Reading a nanobody interface with a YdhG-like protein

The starting design is a 115-residue nanobody that sits with all three of its binding loops, CDR1, CDR2 and CDR3, against a YdhG-like domain-containing protein from Actinomycetes. Every structure and binding outcome here is a computed prediction, not a laboratory measurement.

Target sequence: MAQNPTVEEFLATLDHPRADDVRRLRAAIMASNADLTEHVKWKAPSFCARGVDRVTFRLFPEDHLQLVFHRGAKPQETAGFAFGDDTGLLRWADTDRAVLTLGDSADVAAKQDAIVALVERWVRV

Starting nanobody: QLQLVESGGGLVQAGGSMRLSCAASRNVEYYDMGWHRQAPGKQRELVAKIEDDYTFYADSVKGRFTISRDNTKNTVYLQMNSLKVEDTAVYYCAAHEGPLSTDYWGQGTQVTVSS

Here is the predicted structure of the unmutated complex.
Amino acid sequence: MAQNPTVEEFLATLDHPRADDVRRLRAAIMASNADLTEHVKWKAPSFCARGVDRVTFRLFPEDHLQLVFHRGAKPQETAGFAFGDDTGLLRWADTDRAVLTLGDSADVAAKQDAIVALVERWVRV
Amino acid sequence: QLQLVESGGGLVQAGGSMRLSCAASRNVEYYDMGWHRQAPGKQRELVAKIEDDYTFYADSVKGRFTISRDNTKNTVYLQMNSLKVEDTAVYYCAAHEGPLSTDYWGQGTQVTVSS
């Protein structure tokens, strides 16, 4: 039975035009959020809080560099759910699901601190 | 847009075997893939699903049905052995994009098991 790779194993062999930015972002997110765990799911690094996937890279099939902010694969009740995004970086796909899209490496560097702060706030709701 | 097209259904005698195929318009390894079925007058039920490399089966088909995928062909299969009349249903291929919680469905293929 095949197993999913660890995130480190996945990243070591990642064939993606933005692979270095993925590695940098993953490292920054994990360094600042001690309560997060990580695993590979949906063929991407995914960050979990309290056993639930909350922020997941979206890298394929279009070779995008995106982060999906979500509350797990299973739909949840959204009545009363709210999250304030002062950065303007999130594009909402549903009440409780949003996509953050990154451009080139300069864009990643410019937004990295804001992304880390967003993740820390997001995983608490 | 992910598009799913099922094939391989038809008429089969009880005790026989049949393989369903689901052709996807995009690489299936990025989705949680599954097969559902709906018998006349019943609700649609999960038959089998494959998430990454883990498989799950409904109790009614366990040991008889096998889900698999071929990522090089963007295709998911359902191998059905030891078929029973109770397996008669329209079988639907489904994909779930987990982070966005979005479902994609095929149009279904009829499987009819005669006694």
């Amino acid at each position: 039975m095949a197993q999913n790779p660890t995130v480190e194993e996945f990243l070591a062999t990642l064939d993606h035009p933005r692979a270095d930015d993925v590695r940098r972002l993953r490292a920054a997110i994990m360094a600042s959020n001690a309560d997060l765990t990580e695993h590979v799911k949906w063929k991407a690094p995914s960050f979990c809080a309290r056993g639930v996937d909350r922020v997941t890279f979206r890298l394929f099939p279009e070779d995008h560099l995106q982060l999906v902010f979500h509350r797990g694969a299973k739909p949840q009740e959204t009545a009363g759910f709210a999250f304030g995004d002062d950065t303007g970086l999130l594009r909402w796909a549903d009440t409780d699901r949003a996509v953050l899209t990154l451009g080139d490496s300069a864009d990643v560097a410019a937004k990295q601190d804001a992304i880390v702060a967003l993740v820390e706030r997001w995983v608490r709701v | 847009q992910l598009q799913l097209v099922e094939s391989g259904g038809g008429l089969v005698q009880a005790g026989g075997s049949m393989r369903l195929s689901c052709a996807a318009s995009r690489n299936v390894e990025y989705y949680d893939m599954g097969w559902h079925r709906q018998a006349p007058g019943k609700q649609r039920e999960l038959v089998a699903k494959i998430e990454d490399d883990y498989t799950f089966y409904a109790d009614s088909v366990k040991g008889r049905f096998t889900i698999s995928r071929d990522n090089t062909k963007n295709t998911v299969y359902l191998q059905m052995n030891s078929l029973k009349v109770e397996d008669t249903a329209v079988y639907y291929c489904a994909a779930h994009e987990g982070p966005l919680s979005t479902d994609y469905w095929g149009q279904g293929t009829q499987v009819t098991v005669s006694s």

Residues are numbered sequentially along each chain, not by an antibody scheme. In CDR3, Pro99 nestles among the target's Trp42, Thr56, Val68 and His70, while Leu100 leans on target Val68. Binder Glu97 forms a salt bridge with target Arg58, and binder His96 and Ser101 hydrogen-bond to the backbone of target Ala73. CDR1 reaches the target's Trp42, Lys43, Phe60, Pro61 and Glu62, and CDR2 meets its Ala2 and Lys41. Each mutant is made from, and compared with, the best design so far, called the parent.

Q: Would H96F, G98L and L100I together be predicted to mature affinity?

A: No, predicted affinity erodes sharply. In the parent, His96 bonds to target Ala73, Gly98 grazes the surface and Leu100 touches target Val68. The mutant cannot be placed reliably on the target, so its contacts cannot tell us which substitution is responsible.

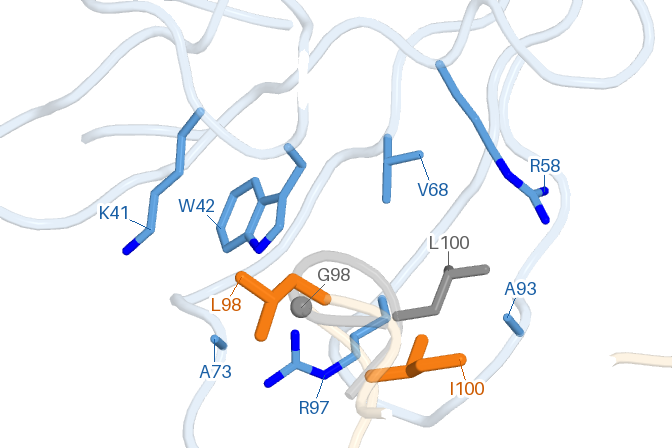
L100I and G98L are laid onto the parent's pose near target Trp42, Val68 and Ala73, with old side chains gray, new ones orange and target residues blue. Throughout, dashed lines are the polar contacts of just the one model drawn; some don't hold up in repeat predictions, and the text doesn't count them.

Q: Does G98L alone sacrifice predicted binding strength?

A: Yes, a great deal of it. Binder Gly98 skims the target's Trp42, Gly72, Ala73 and Arg97, and with leucine there no dependable complex emerges. Leucine's shape may fit this spot poorly, which could also account for the previous result.

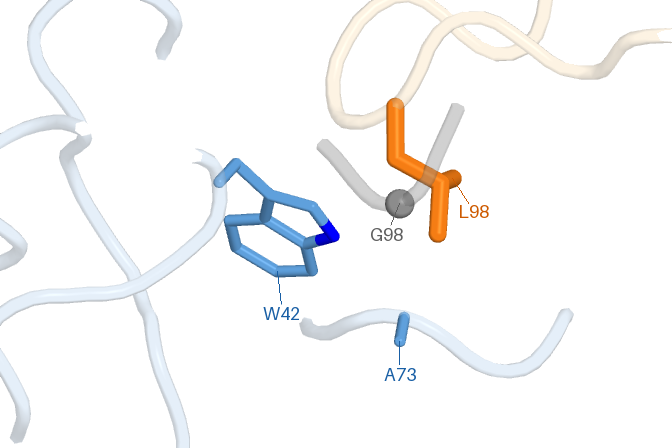
G98L is shown with target Trp42 and Ala73.

Q: If a mutant with D32Y, D53S and G98A were built, would we expect it to beat the parent?

A: Probably not; they are predicted to be even. Binder Tyr32 keeps aspartate's hydrogen bond to target Trp42, Ala98 rests against that same tryptophan, and Leu100 gains contact with target Arg58. Meanwhile Ser53 lets go of target Ala2, and His96 and Ser101 lose their bonds to target Ala73. The gains and losses may cancel.

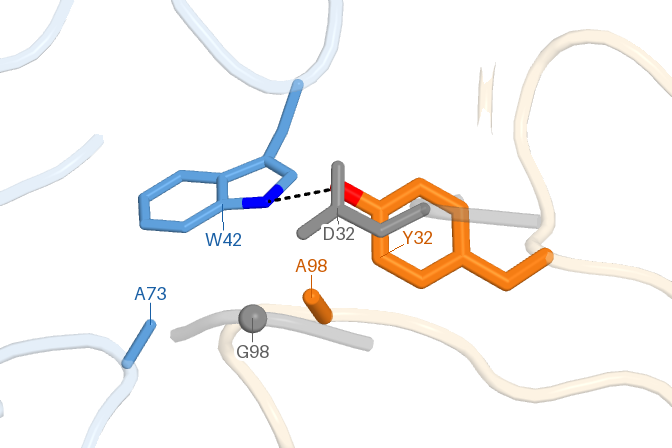
G98A and D32Y appear with target Trp42 and Ala73.

Q: Is the mutant with R26Y, Y54T and G98I predicted to bind less well than the parent?

A: No, it is expected to bind about as well. Binder position 26 gives up its salt bridge to target Glu62, keeping contact with Pro61 and adding Phe60, while position 54 stays unengaged. Ile98 lies against target Trp42 and Ala73. Binder Tyr31 and Glu97 reach target Phe60, and Leu100 reaches target Val99, but the hydrogen bonds to Ala73 vanish again. Isoleucine is as large as leucine, so size alone cannot explain what position 98 accepts.

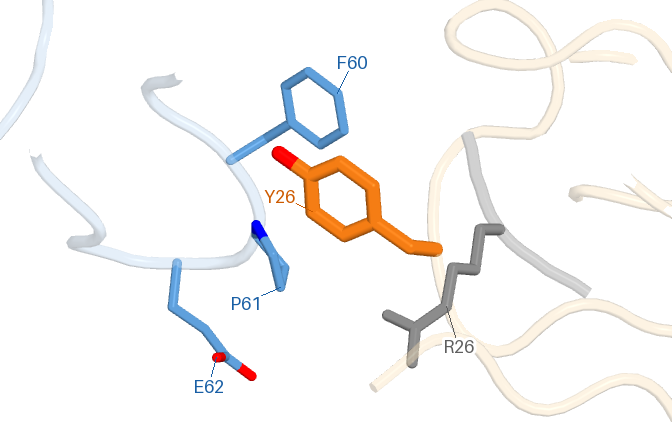
R26Y is shown with target Phe60, Pro61 and Glu62.

Q: Would P99Q strengthen the binder's modelled grip?

A: No, the modelled grip weakens. Binder Pro99 fits among target Trp42, Thr56, Val68 and His70, and its backbone hydrogen-bonds to target Arg97. With glutamine, the placement becomes uncertain. A flexible, polar chain probably replaces neither the ring's snug fit nor its stiffening of the loop.

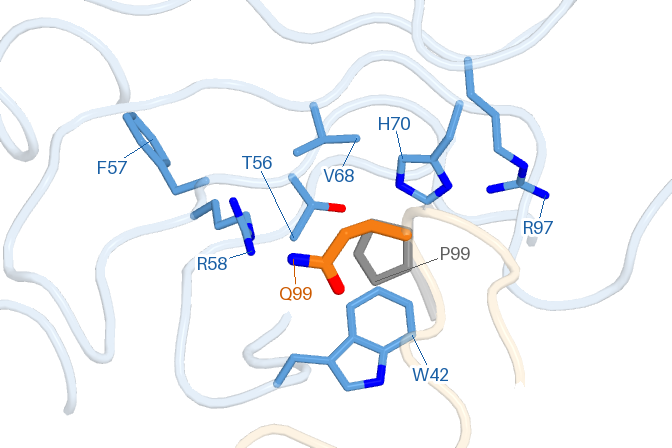
P99Q is drawn among target Trp42, Thr56, Val68 and His70.

Q: Would Y30V count as affinity maturation in the prediction?

A: No, computed affinity stays flat. Valine touches target Lys43 and Phe60 as tyrosine does, suggesting that a smaller nonpolar side chain can do this job. The parent keeps Tyr30.

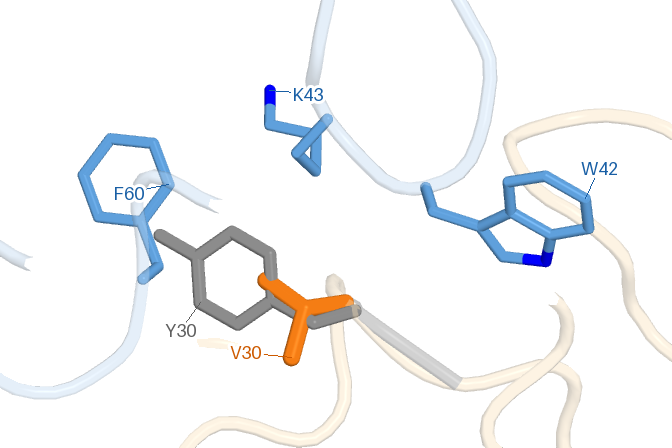
Y30V appears with target Trp42, Lys43 and Phe60.

Q: Do Y30F, D52N and G98T give up computed binding strength?

A: Yes, the computed loss is large. The parent's Tyr30 meets target Lys43 and Phe60, its Asp52 meets Lys41, and its Gly98 lies lightly by Trp42. The mutant has no trustworthy binding arrangement. Position 98 is a reasonable suspect, but nothing isolates it here.

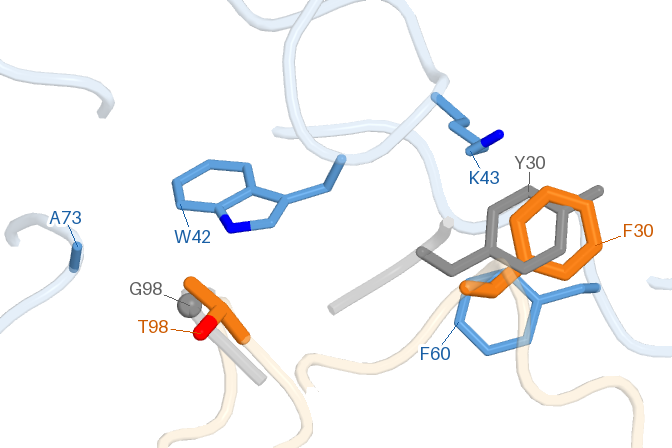
Y30F and G98T are shown with target Trp42, Lys43, Phe60 and Ala73.

Q: Assuming L100D were built, would it be expected to outbind the parent?

A: Probably not; it is predicted to fall far short. Binder Leu100 makes a hydrophobic contact with target Val68, whereas the aspartate mutant finds no convincing fit. A likely reason is the cost of stripping water from a charged group to set it against a nonpolar surface.

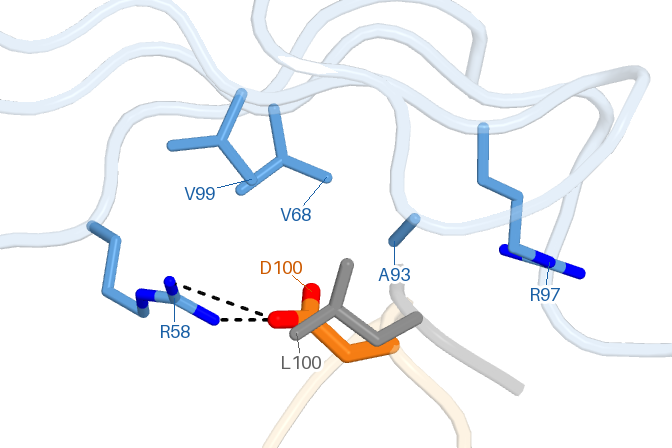
L100D is drawn with target Arg58, Val68, Ala93 and Val99.

Q: Does P99H bind less well than the parent in the prediction?

A: Yes, predicted binding is much weaker. Proline's close fit against target Trp42 and its neighbours gives way to an unreliable complex. Histidine has a ring too, but a larger, polar one that does not restrain the backbone, so it probably shares glutamine's shortcomings.

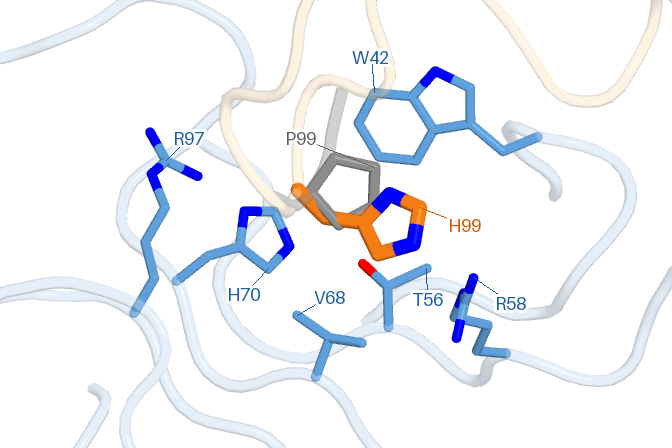
P99H appears among target Trp42, Thr56, Val68 and His70.

Q: Would Y30K tighten the predicted hold on the target?

A: No, the predicted hold loosens greatly, and the binder's position is left in doubt. Tyrosine and valine both offer nonpolar surface to target Lys43 and Phe60. Lysine would bring a positive charge near target Lys43 and Arg58, so repulsion is a plausible cause.

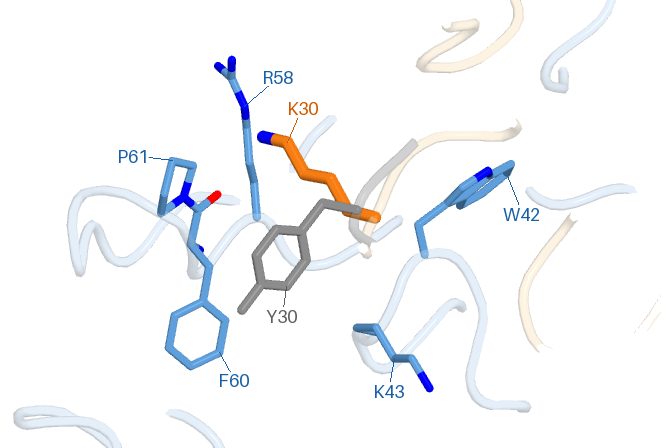
Y30K is laid onto the parent's pose near target Lys43, Arg58 and Phe60.

Q: Would D53E be expected to mature affinity?

A: No, expected affinity is about level, and Asp53 stays. The longer glutamate keeps contact with target Ala2 and adds a salt bridge to target Lys43. Surface salt bridges often yield little because water already satisfies both charges, which may be the case here.

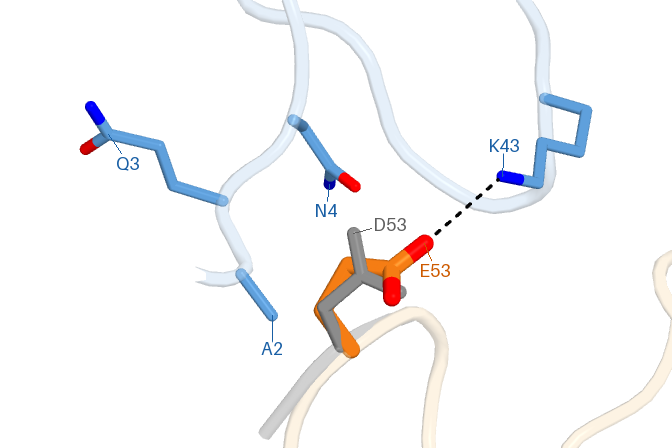
D53E is shown with target Ala2 and Lys43.

Q: Do E97D, S101N and T102I sacrifice modelled binding strength?

A: No, modelled strength improves, and this mutant becomes the parent. Binder Asp97 holds the salt bridge to target Arg58 with a shorter side chain. Asn101 loses serine's bond to target Ala73, stays against target Arg97 and adds Pro75. Position 102 makes no lasting contact before or after. A less mobile salt bridge or the new contact might help, but the credit belongs to the set.

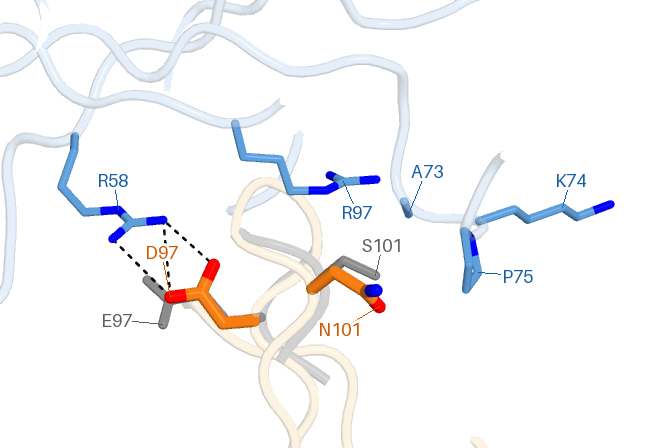
S101N and E97D appear with target Arg58, Ala73, Pro75 and Arg97.

Q: If Y30F, G98L and L100R were built into this parent, would the mutant be predicted to beat it?

A: Probably not; its predicted binding is far poorer, with no credible placement. G98L is already damaging alone in the starting design. Arginine would also replace leucine's contact at target Val68 with a charge near target Arg58 and Arg97. Any effect of removing the hydroxyl from binder Tyr30 is hidden.

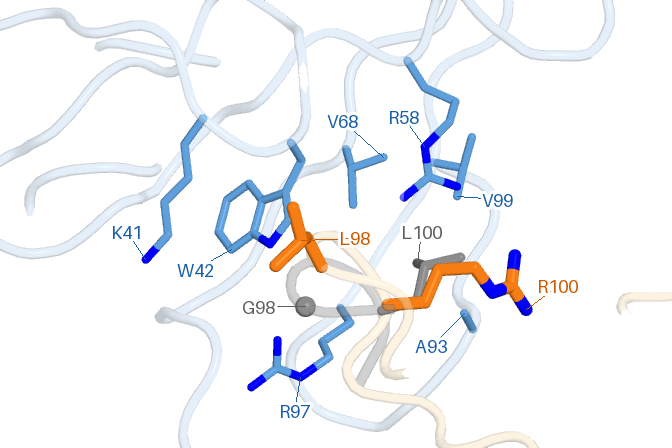
L100R and G98L are laid onto the parent's pose near target Trp42, Arg58, Val68 and Arg97.

Q: Is the mutant with E29F, D52F and Y54E computed to bind less well than the parent?

A: Yes, computed binding declines. In this parent, Asp52 touches target Asn4 and Lys41 and hydrogen-bonds to Asn4 and the Trp42 backbone; Phe52 merely rests against target Lys43. Position 29 still touches Lys43, and position 54 remains free. Binder Leu100 gains target Val99, but Arg26 loses its salt bridge to target Glu62. The missing polar contacts may explain the decline, though no substitution is isolated.

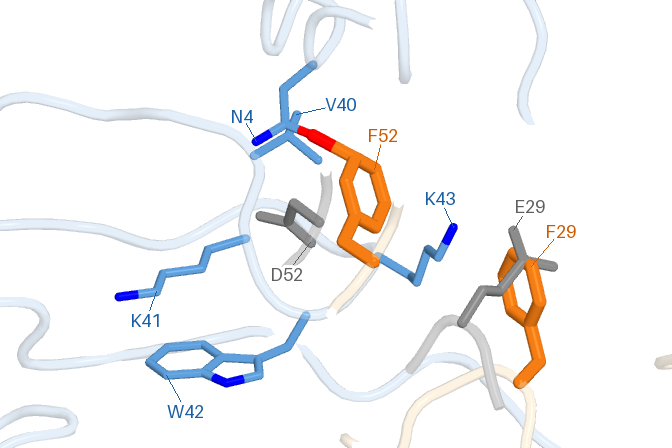
D52F and E29F are drawn with target Asn4, Lys41, Trp42 and Lys43.

Q: Would G98W strengthen the computed grip?

A: No, the computed grip is far weaker, and no clear binding mode remains. Where glycine only brushes target Trp42, Gly72 and Ala73, tryptophan's broad, rigid rings may be unable to settle as alanine and isoleucine do in their mutants.

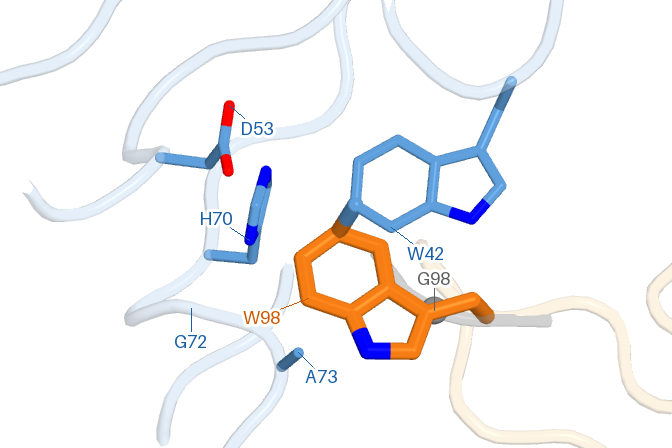
G98W is shown with target Trp42, His70, Gly72 and Ala73.

Q: Would D32F, P99D and N101V mature the predicted affinity?

A: No, predicted affinity drops steeply, and the complex is too uncertain to read. Phe32 cannot make aspartate's side-chain hydrogen bond to target Trp42, and Val101 replaces a residue touching target Pro75 and Arg97. Losing binder Pro99 may be enough, since both single substitutions there also hurt.

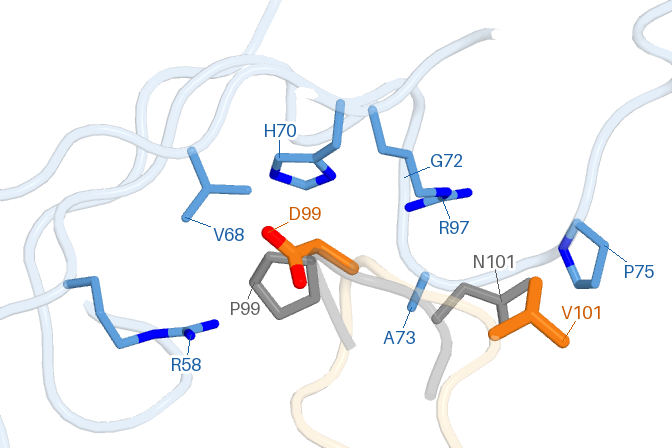
P99D and N101V are laid onto the parent's pose near target Val68, His70, Pro75 and Arg97.

Q: Does E29Y cost predicted binding strength?

A: No, predicted strength rises, and this mutant is the new parent. Tyrosine lies against target Lys43 as glutamate does. Elsewhere, binder Asp52 gains a hydrogen bond to the Lys43 backbone, and Tyr54 touches target Gln3 and bonds to the backbone of target Asn4, while Arg26 loses its salt bridge. The benefit may come from a small shift that seats CDR2 more closely.

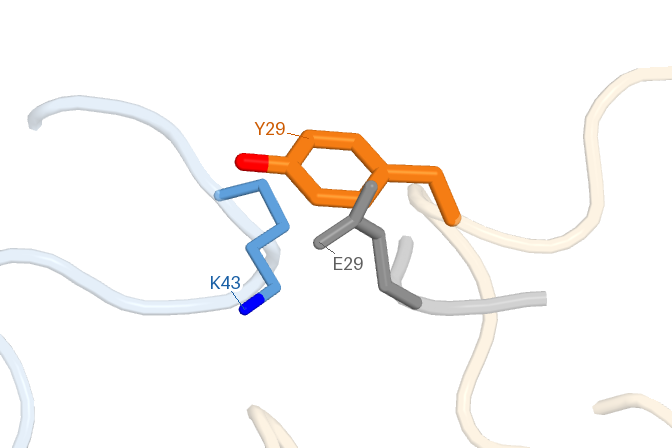
E29Y appears beside target Lys43.

Q: Assuming a mutant with Y31L, D32R and Y54E were built, would we expect it to outdo the parent?

A: Most likely, yes; it is predicted to bind better, and all three substitutions carry forward. Yet none of the new residues touches the target steadily. Position 31 is free in both designs, position 32 loses its bond to target Trp42, and position 54 leaves target Ala2, Gln3 and Asn4. Binder Asp52 also releases Asn4. In exchange, binder Glu51 now rests against Trp42 and hydrogen-bonds to it. That handover may help, but the contacts do not fully explain the gain.

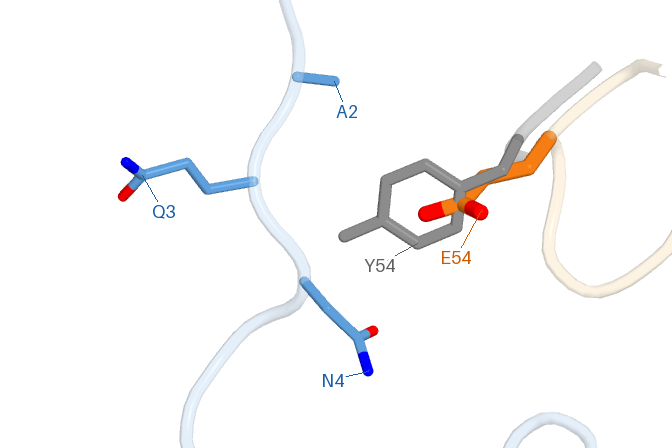
Y54E is drawn with target Ala2, Gln3 and Asn4.

Q: Is Y29E expected to bind less well than the parent?

A: No, predicted binding is about the same, and the parent keeps Tyr29. Here tyrosine touches target Lys43 and Phe60 and hydrogen-bonds to Lys43, whereas glutamate retains only Phe60. Since this reverses a helpful substitution at no clear cost, tyrosine's advantage seems to depend on the residues around it.

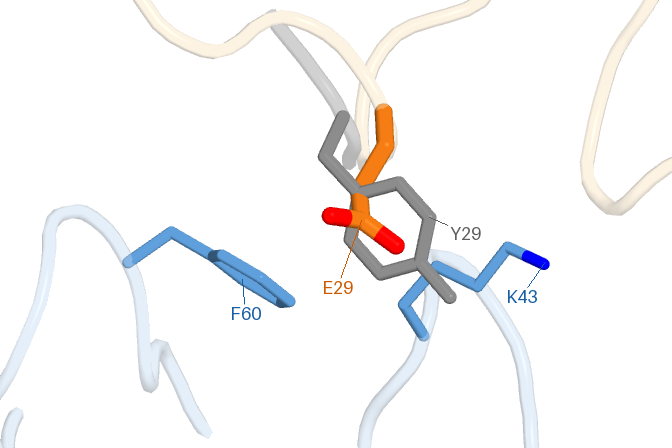
Y29E is shown with target Lys43 and Phe60.

The best design overall carries E29Y, Y31L, D32R, Y54E, E97D, S101N and T102I. It is predicted to bind far better than the start, and its interface is modelled with confidence.

Final nanobody: QLQLVESGGGLVQAGGSMRLSCAASRNVYYLRMGWHRQAPGKQRELVAKIEDDETFYADSVKGRFTISRDNTKNTVYLQMNSLKVEDTAVYYCAAHDGPLNIDYWGQGTQVTVSS

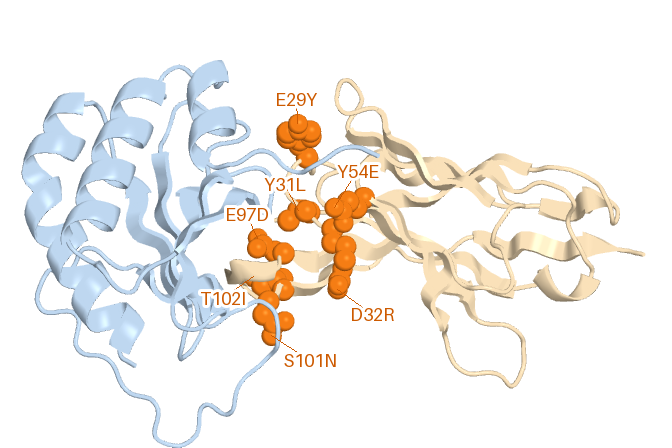
The whole final complex shows the target in pale blue, the binder in pale orange and the side chains that differ from the start as orange spheres.

What does this target want from a binder? In CDR3, the predictions favor proline at 99, seated among target Trp42, Thr56, Val68 and His70, and a hydrophobic residue such as leucine at 100 against Val68. An acidic residue at binder position 97 pairs with target Arg58, and aspartate there is favored together with Asn101 and Ile102. Glycine is the safest choice at 98, although alanine and isoleucine are tolerated in particular combinations.

In CDR1, the predictions favor tyrosine or valine at 30 against target Lys43 and Phe60, with tyrosine at 29 helping in one setting. In CDR2, the best design presents acidic side chains: Glu51 bonds to target Trp42, Asp52 to the backbone of Trp42 and Lys43, and Asp53 pairs with Lys43. Binder Leu31, Arg32 and Glu54 are favored as a group, apparently indirectly.

The predictions argue against replacing binder Pro99, and against leucine or tryptophan at 98, aspartate at 100 and lysine at 30. Less certainly, they also disfavor trading the hydrogen bonds of Asp52 for a bulky nonpolar ring.